Engineer: The target is ribosomal protein S13 from Endopterygota: MKAMGLAPDLPEDLYYLIKKAVAMRKHLERNRKDKDSKFRLMLVESRIHRLTRYYKTKSVLPPNWKYESSTASALVA

The starting antibody Fv is: VH: EVKLDETGGGLVQPGRPMKLSCVASGFEFTIYTMNWVRQSPEKGLEWVAQITHILFGLETYYSDSVKGRFTISRDDSKSSVYLQMNNLRVEDMGIYYCTGSNFGREYWGQGTSVTVSS VL: DVVMTQTPLSLPVSLGDQASISCRSSQSVLARNGTNYLRWYLQKPGQSPKVLIYKASNRASGVPDRFSGSGSGTDFTLKISRVEAEDLGVYFCSQGLYYPITFGGGTKLEIK

Backbone model:
């Protein structure tokens, strides 16, 4: 069996959370001692993982899809 | 304003190569799956190739009629998608559209004409 | 390959009439997640296709509510409740569940 649609759509809410997390990681590269931002990043990434599980149970995302911060860093210039 | 701008079409002899380019603006190109679709009077609209976006692995897919001859690629830093067409045949001629989609949004370029003639 | 068959090939109408276009697929385009991967497009003369309906029944942004899509599986219908001059052109359906992505042959909506 082939692909679904023109490829699975990345849900918009998940995309914005990922974009936010990547921007926060870039900030932390320059501000390694910013503990408040480090904590907030952990919260955003926790939300990403929960939303990913939700979309996998709804068959919106492929069952083997994973958020990877290294791959996602290309979203922020 | 959303824009997809195809270039690179023209007249080419059978067996020769040609490369199409498509430059995008006005939307978040990096999360759009991109396709090339061609249109001819004989075959109507015909899907040619697809490349997914970075978060889905930049996977490529091809119609059987072009597999092995055509290569789709993208450069997210330039908001561009490309179609390298090798060993062109008369049946490949038509108007080539660049199209991108994500979750209910779909954009098409104006098209670039490809004529394959001796 | 999934064959998309549109009827009629030509649909002459008077302005203000309802128009109905049928699209049938040789295989179901209903995915396991309950989504029909079926799109409708309008191509006006000299223009590229523009999406009207995605996922069989969802209107794309900026598409007037006189356009509606319905159906599931293999049988789909596009309806235009009150045809306006700007609606004239060729309508295509397309399935996106299976590779290769395939299109119907088109239905020309024209004035009587």
């Amino acid at each position: 069996m082939k692909a679904m649609g023109l490829a699975p759509d990345l849900p918009e809410d998940l995309y914005y959370l990922i974009k936010k997390a990547v921007a926060m990681r870039k900030h932390l590269e320059r501000n390694r001692k910013d503990k408040d931002s480090k904590f907030r990043l952990m919260l955003v990434e926790s939300r990403i993982h929960r939303l990913t599980r939700y979309y996998k149970t709804k068959s919106v995302l492929p069952p083997n899809w994973k958020y990877e911060s290294s791959t996602a860093s290309a979203l922020v210039a | 304003e959303v824009k997809l701008d195809e270039t690179g079409g023209g007249l080419v002899q059978p067996g020769r190569p040609m490369k199409l380019s498509c430059v995008a603006s006005g939307f978040e190109f990096t999360i759009y799956t991109m396709n090339w679709v061609r249109q001819s009077p004989e075959k109507g609209l015909e899907w040619v190739a697809q490349i997914t976006h970075i978060l889905f692995g930049l996977e490529t897919y091809y119609s059987d009629s072009v597999k092995g001859r055509f290569t789709i690629s993208r450069d997210d830093s330039k908001s561009s998608v490309y179609l390298q067409m090798n060993n062109l045949r008369v049946e490949d001629m038509g108007i080539y559209y660049c199209t991108g989609s994500n979750f209910g949004r779909e954009y098409w370029g104006q098209g670039t004409s490809v004529t394959v003639s001796s | 390959d999934v064959v998309m068959t549109q009827t009629p090939l030509s649909l002459p109408v008077s302005l203000g009439d309802q128009a109905s276009i049928s699209c049938r697929s040789s295989q179901s385009v209903l995915a396991r997640n309950g989504t029909n991967y079926l799109r409708w497009y309008l191509q006006k003369p000299g223009q590229s296709p523009k999406v009207l309906i995605y996922k069989a029944s969802n209107r794309a942004s900026g598409v007037p509510d006189r356009f509606s899509g319905s159906g599931s599986g293999t049988d789909f219908t596009l309806k235009i409740s009150r045809v306006e001059a700007e609606d004239l052109g060729v309508y295509f359906c397309s399935q996106g569940l299976y590779y290769p992505i395939t299109f119907g042959g088109g239905t020309k909506l024209e004035i009587k």

Where does it sit?

Analyst: Along the target's N-terminal loop, the helix bearing Glu12, Tyr15 and Lys19, and a later stretch from around Ser59 to Leu75. All structures and binding changes here are computed by a predictive model, not measured. HC and LC mark the antibody's heavy and light chains, each numbered sequentially; other residues are the target's.

Engineer: Is a variant with HC Glu28Tyr, Ile54Val and Phe103Trp plus LC Tyr98Ile predicted to bind more strongly?

Analyst: No, it appears to bind far more weakly, with no reliable placement. HC Glu28 originally hydrogen-bonds to target Tyr15 and forms a salt bridge with Lys19. Tyrosine lacks that charge, but any of the substitutions could be responsible.

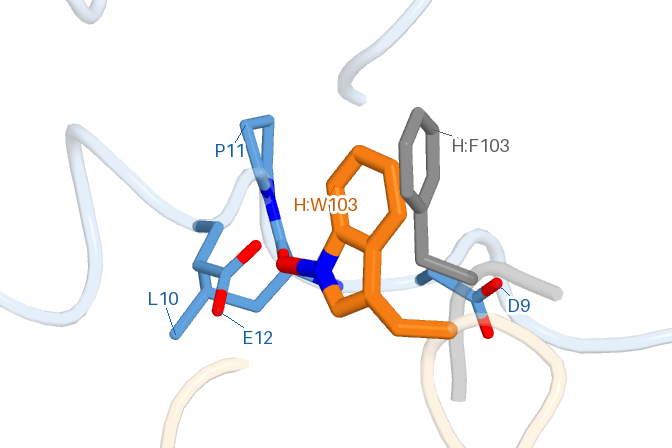
HC Phe103Trp near target Asp9 to Glu12, with the old side chain gray, the new orange and target residues blue. These views use one predicted model apiece and draw its polar contacts as dashes; the description keeps to bonds found in a majority of the models.

Engineer: Against the current lead, still the starting design, do LC Asn33Phe and Lys55Arg improve binding?

Analyst: No, predicted binding declines sharply, and the pose is uncertain. LC Asn33 hydrogen-bonds to the target's Ser59 backbone, which a phenyl ring cannot do. LC Lys55 has no steady contact to lose.

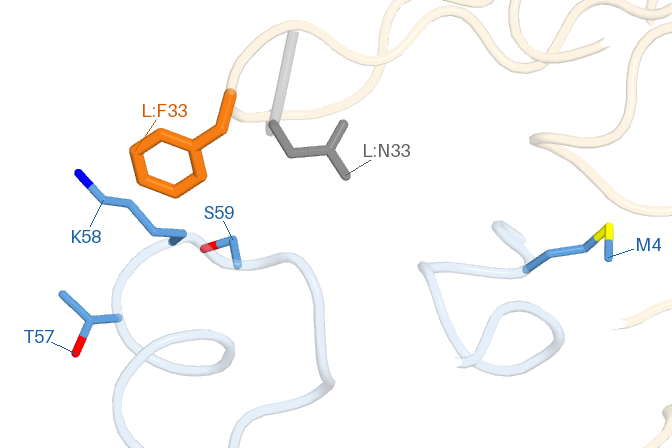
LC Asn33Phe near target Met4 and Thr57 to Ser59.

Engineer: If I introduce HC Glu28Pro and Ile54Lys with LC Tyr98Glu and Tyr99Trp, does binding go down?

Analyst: Yes, the prediction drops steeply, leaving no trustworthy pose. Proline gives up the salt bridge, lysine puts a charge where HC Ile54 rests against target Thr71, and tryptophan adds bulk beside Ala3.

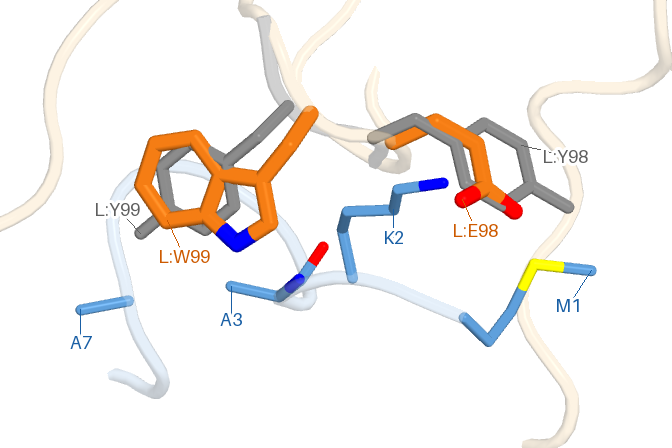
LC Tyr99Trp and Tyr98Glu, overlaid on the earlier pose, near target Met1, Lys2, Ala3 and Ala7.

Engineer: Should HC Glu28Lys, Gln50Glu, Leu55Trp and Arg105His bind more strongly?

Analyst: No, they appear to bind much more weakly, and the model cannot settle the complex. The charge pairs with target Lys19 and Glu12 lose their antibody partners, and tryptophan may crowd the spot where HC Leu55 meets Ala72 and Leu75.

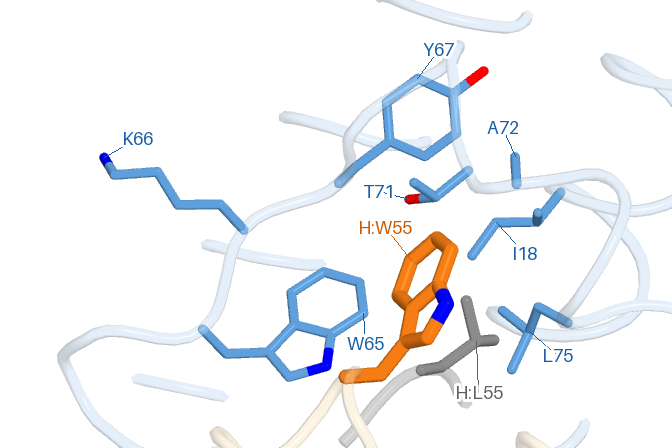
HC Leu55Trp among target Ile18, Trp65, Ala72 and Leu75.

Engineer: Do HC Phe103Tyr and LC Leu97Arg improve on the current lead?

Analyst: No, predicted binding declines. The tyrosine keeps the backbone hydrogen bond to target Asp9 and adds contact with Pro11 and Val60, while the arginine's backbone bonds to Met4 and Gly5. But the Lys19 salt bridge and Ser59 hydrogen bond disappear, perhaps outweighing those gains.

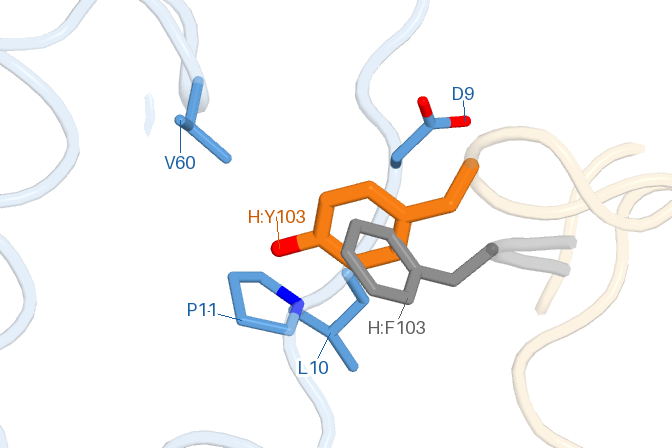
HC Phe103Tyr near target Asp9, Leu10, Pro11 and Val60.

Engineer: With HC Glu28Arg and LC Gly96Asn, does binding go down?

Analyst: Yes, it is predicted to drop heavily, with no dependable pose. Arginine would face the like charge of target Lys19, and asparagine might disturb the backbone bond between LC Gly96 and target Gly5.

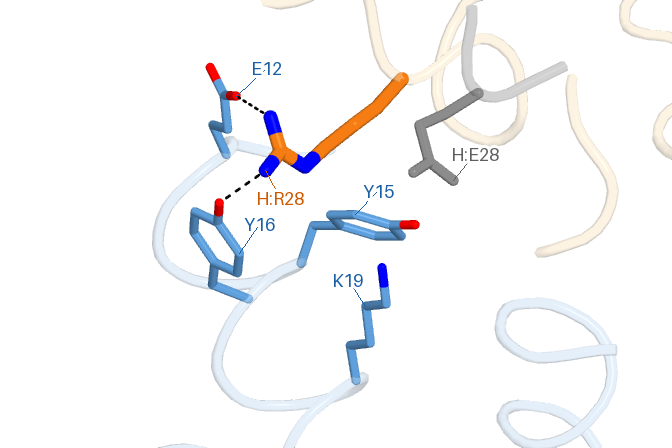
HC Glu28Arg near target Glu12, Tyr15, Tyr16 and Lys19.

Engineer: Are LC Asn33Arg and Tyr98Arg predicted to strengthen binding?

Analyst: No, it appears weaker, and the placement is doubtful. LC Tyr98 only grazes target Lys2 and Ala3, whereas LC Asn33 bonds to Ser59. That short amide may fit better than either replacement so far.

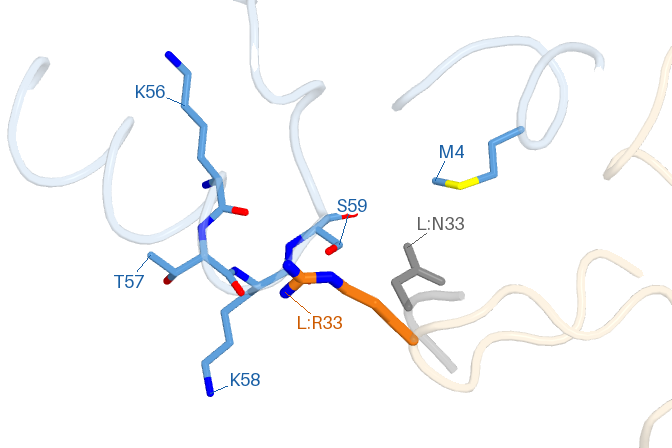
LC Asn33Arg, overlaid on the earlier pose, near target Met4 and Lys56 to Ser59.

Engineer: Is binding improved with HC Gly104Asp and LC Ile101Arg?

Analyst: Yes, predicted binding improves, making this the current lead. The arginine keeps isoleucine's contact with target Leu6, and LC Tyr99 gains Met4. Yet the aspartate sits near the like charge of Asp9, which glycine merely brushed, so the contacts don't readily explain the gain.

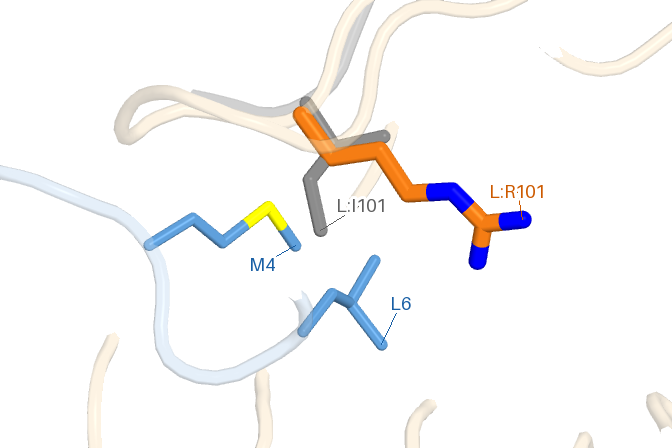
LC Ile101Arg near target Met4 and Leu6.

Engineer: If I add HC Asn102Asp and LC Leu97Arg, does binding go down?

Analyst: Yes, the prediction falls a long way, and the pose becomes unreliable. HC Asn102 hydrogen-bonds to the target's Leu10 backbone; aspartate loses the amide donor and brings more negative charge near Asp9. LC Leu97Arg also appeared in an earlier setback, so it may share the blame.

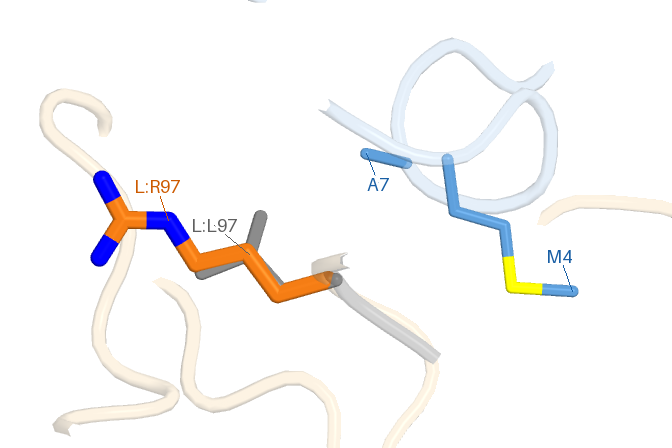
LC Leu97Arg, overlaid on the earlier pose, near target Met4 and Ala7.

Engineer: Is the HC Asn102Met, LC Tyr99Phe variant expected to bind more strongly?

Analyst: No, it appears to bind more weakly. Methionine lies against target Asp9 and Leu10 but forfeits the hydrogen bond. Phenylalanine loses tyrosine's bond to the Gly5 backbone, though its own backbone bonds to Lys2. Those lost polar contacts plausibly matter.

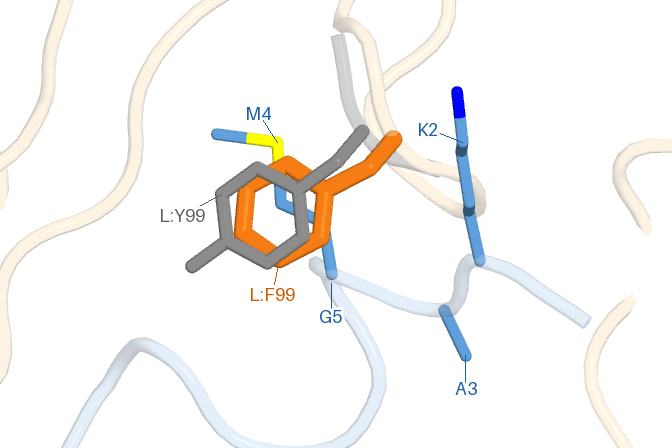
LC Tyr99Phe near target Lys2 to Gly5.

Engineer: Do HC Glu28Trp and LC Gln27Phe improve on the current lead?

Analyst: No, predicted binding declines greatly, with no credible placement. LC Gln27 has no steady target contact, so suspicion falls on losing HC Glu28's bonds to Tyr15 and Lys19.

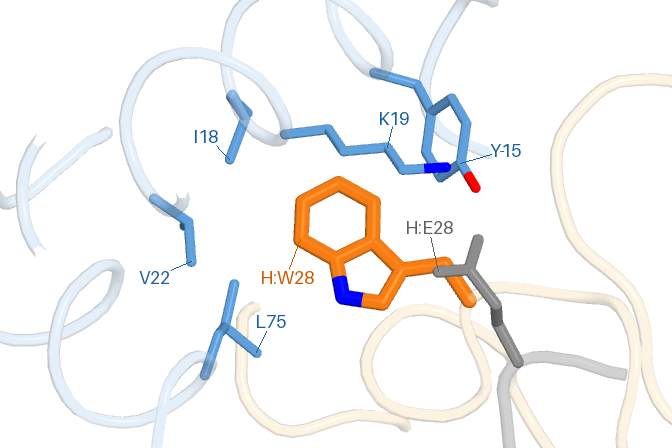
HC Glu28Trp near target Tyr15, Ile18, Lys19, Val22 and Leu75.

Engineer: If I introduce HC Asn102Gln and LC Tyr98Gln, does binding go down?

Analyst: No, it goes up in the prediction, and this becomes the current lead. HC Gln102 keeps the hydrogen bond to the target's Leu10 backbone while nestling against Asp9 and Leu10, combining what asparagine and methionine each offered. LC position 98 shifts from target Ala3 to Lys2, and either substitution could contribute.

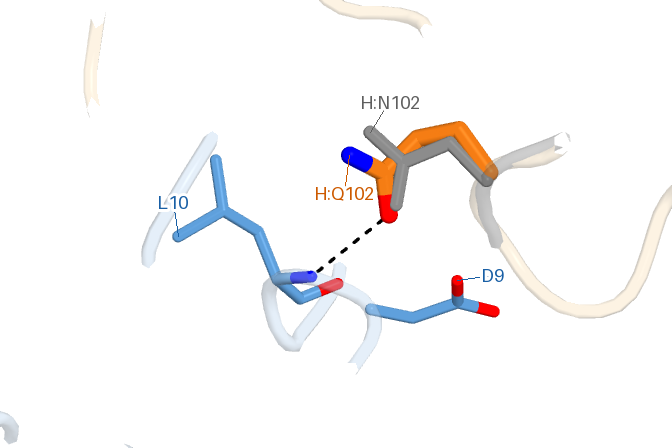
HC Asn102Gln beside target Asp9 and Leu10.

Engineer: Is adding HC Thr30Ile with LC Ala31Gly, Gly96Arg and Tyr99Ser predicted to strengthen binding?

Analyst: Yes, it appears stronger, so the current lead takes all four. Isoleucine turns a glancing contact with target Leu75 into hydrophobic packing. Serine keeps tyrosine's contact with Leu6 and hydrogen-bonds to the Met4 backbone, while HC Trp47 and Gln50 gain Gly5. In exchange, LC position 31 loses Met4 and position 96 its backbone bond with Leu6. The target's loop seems to reseat, though no substitution earns the credit alone.

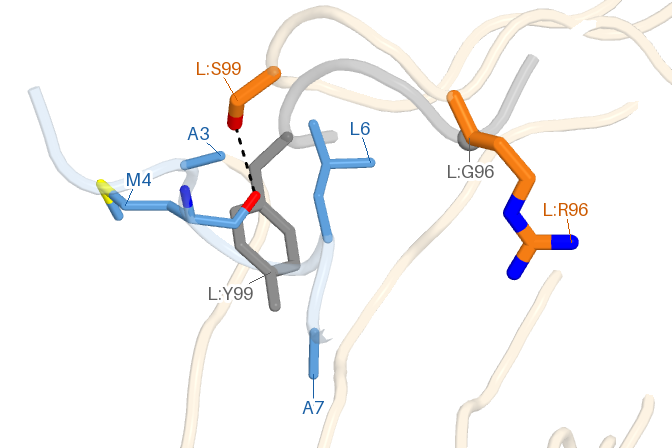
LC Tyr99Ser and Gly96Arg near target Ala3, Met4, Leu6 and Ala7.

Engineer: Does binding improve with HC Gln50Asp and Thr52Val?

Analyst: No, predicted binding declines markedly. Valine gains contact with target Ala7, but aspartate loses glutamine's hydrogen bonds to the Gly5 and Ala7 backbone, and LC Asn33 releases Lys58. An acid probably cannot replace that amide donor, consistent with the earlier HC Gln50Glu step.

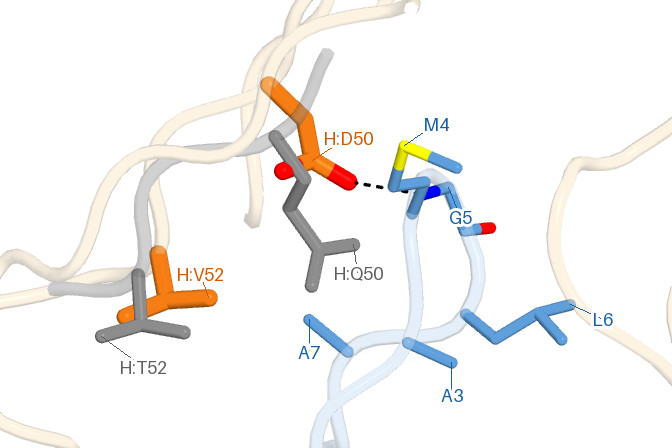
HC Gln50Asp and Thr52Val near target Ala3 to Ala7.

Engineer: With LC Arg32Lys and Ser99Met, does binding go down?

Analyst: Yes, it is predicted to drop. Lysine, like arginine, only skims target Ser59. Methionine touches Gly5 and Leu6 but loses serine's bond to Met4, and HC Trp47 and Gln50 let go of Gly5, suggesting the larger side chain displaces the loop.

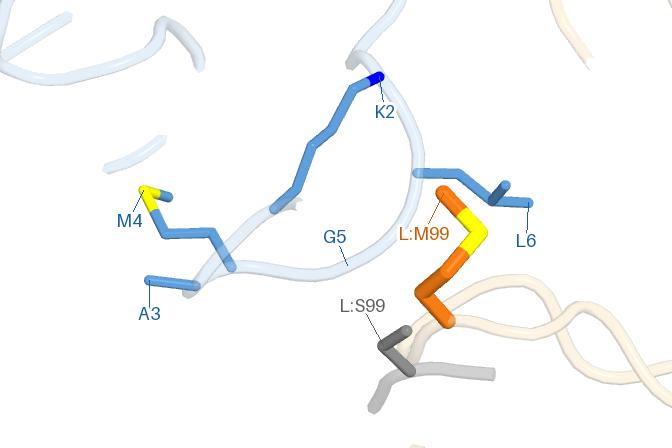
LC Ser99Met near target Lys2 to Leu6.

Engineer: Should HC Glu28Tyr, His53Ile and Phe56Trp with LC Arg96Tyr bind more strongly?

Analyst: No, binding appears far weaker, and the pose is unresolved. The Lys19 charge pair goes again, HC His53's contact with target Leu10 is put at risk, and tryptophan may overfill HC Phe56's niche among Pro8, Leu10, Pro62 and Trp65.

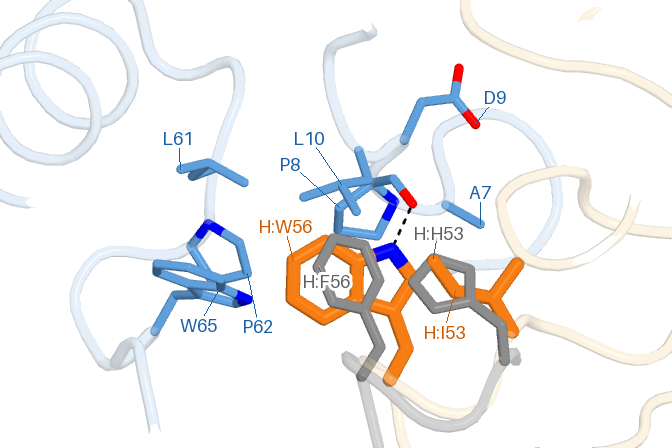
HC Phe56Trp and His53Ile near target Pro8, Leu10, Pro62 and Trp65.

Engineer: Which design comes out best?

Analyst: The one carrying HC Thr30Ile, Asn102Gln and Gly104Asp with LC Ala31Gly, Gly96Arg, Tyr98Gln, Tyr99Ser and Ile101Arg. Its interface is confidently modelled, and it is predicted to bind far better than the start.

Its sequence is: VH: EVKLDETGGGLVQPGRPMKLSCVASGFEFIIYTMNWVRQSPEKGLEWVAQITHILFGLETYYSDSVKGRFTISRDDSKSSVYLQMNNLRVEDMGIYYCTGSQFDREYWGQGTSVTVSS VL: DVVMTQTPLSLPVSLGDQASISCRSSQSVLGRNGTNYLRWYLQKPGQSPKVLIYKASNRASGVPDRFSGSGSGTDFTLKISRVEAEDLGVYFCSQRLQSPRTFGGGTKLEIK

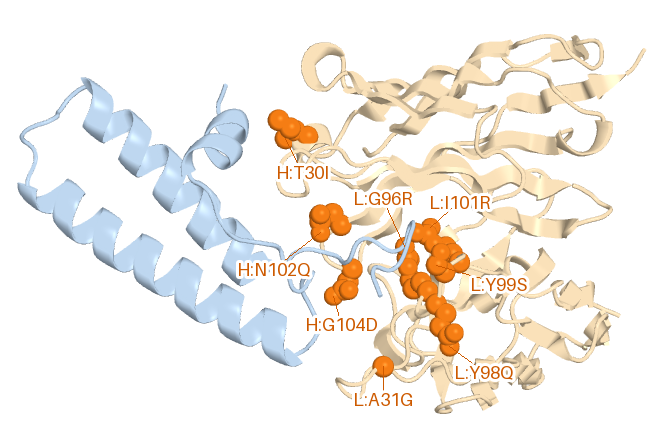
The final complex, target pale blue and antibody pale orange, with side chains that differ from the start as orange spheres.

Engineer: So what does this target want from a binder?

Analyst: The predictions favor neutral hydrogen-bonding side chains along its exposed backbone: HC Gln50 for Gly5 and Ala7, HC Gln102 for Leu10, LC Ser99 for Met4 and LC Asn33 for Lys58. They also favor opposite charges, with HC Glu28 facing Lys19, HC Arg105 facing Glu12 and HC Glu59 facing Lys2. Hydrophobic contact comes from HC Ile30 and Leu55 around Leu75, HC Phe56 against Pro8 and Trp65, and HC Ile31 and Phe103 against Leu10 and Tyr15.

Since the substitutions come in groups, individual roles remain inferences. Still, the predictions argue against replacing HC Glu28 or LC Asn33, acids at HC 50 or 102, arginine at LC 97, and trading a backbone hydrogen bond for hydrophobic bulk at HC 102 or LC 99.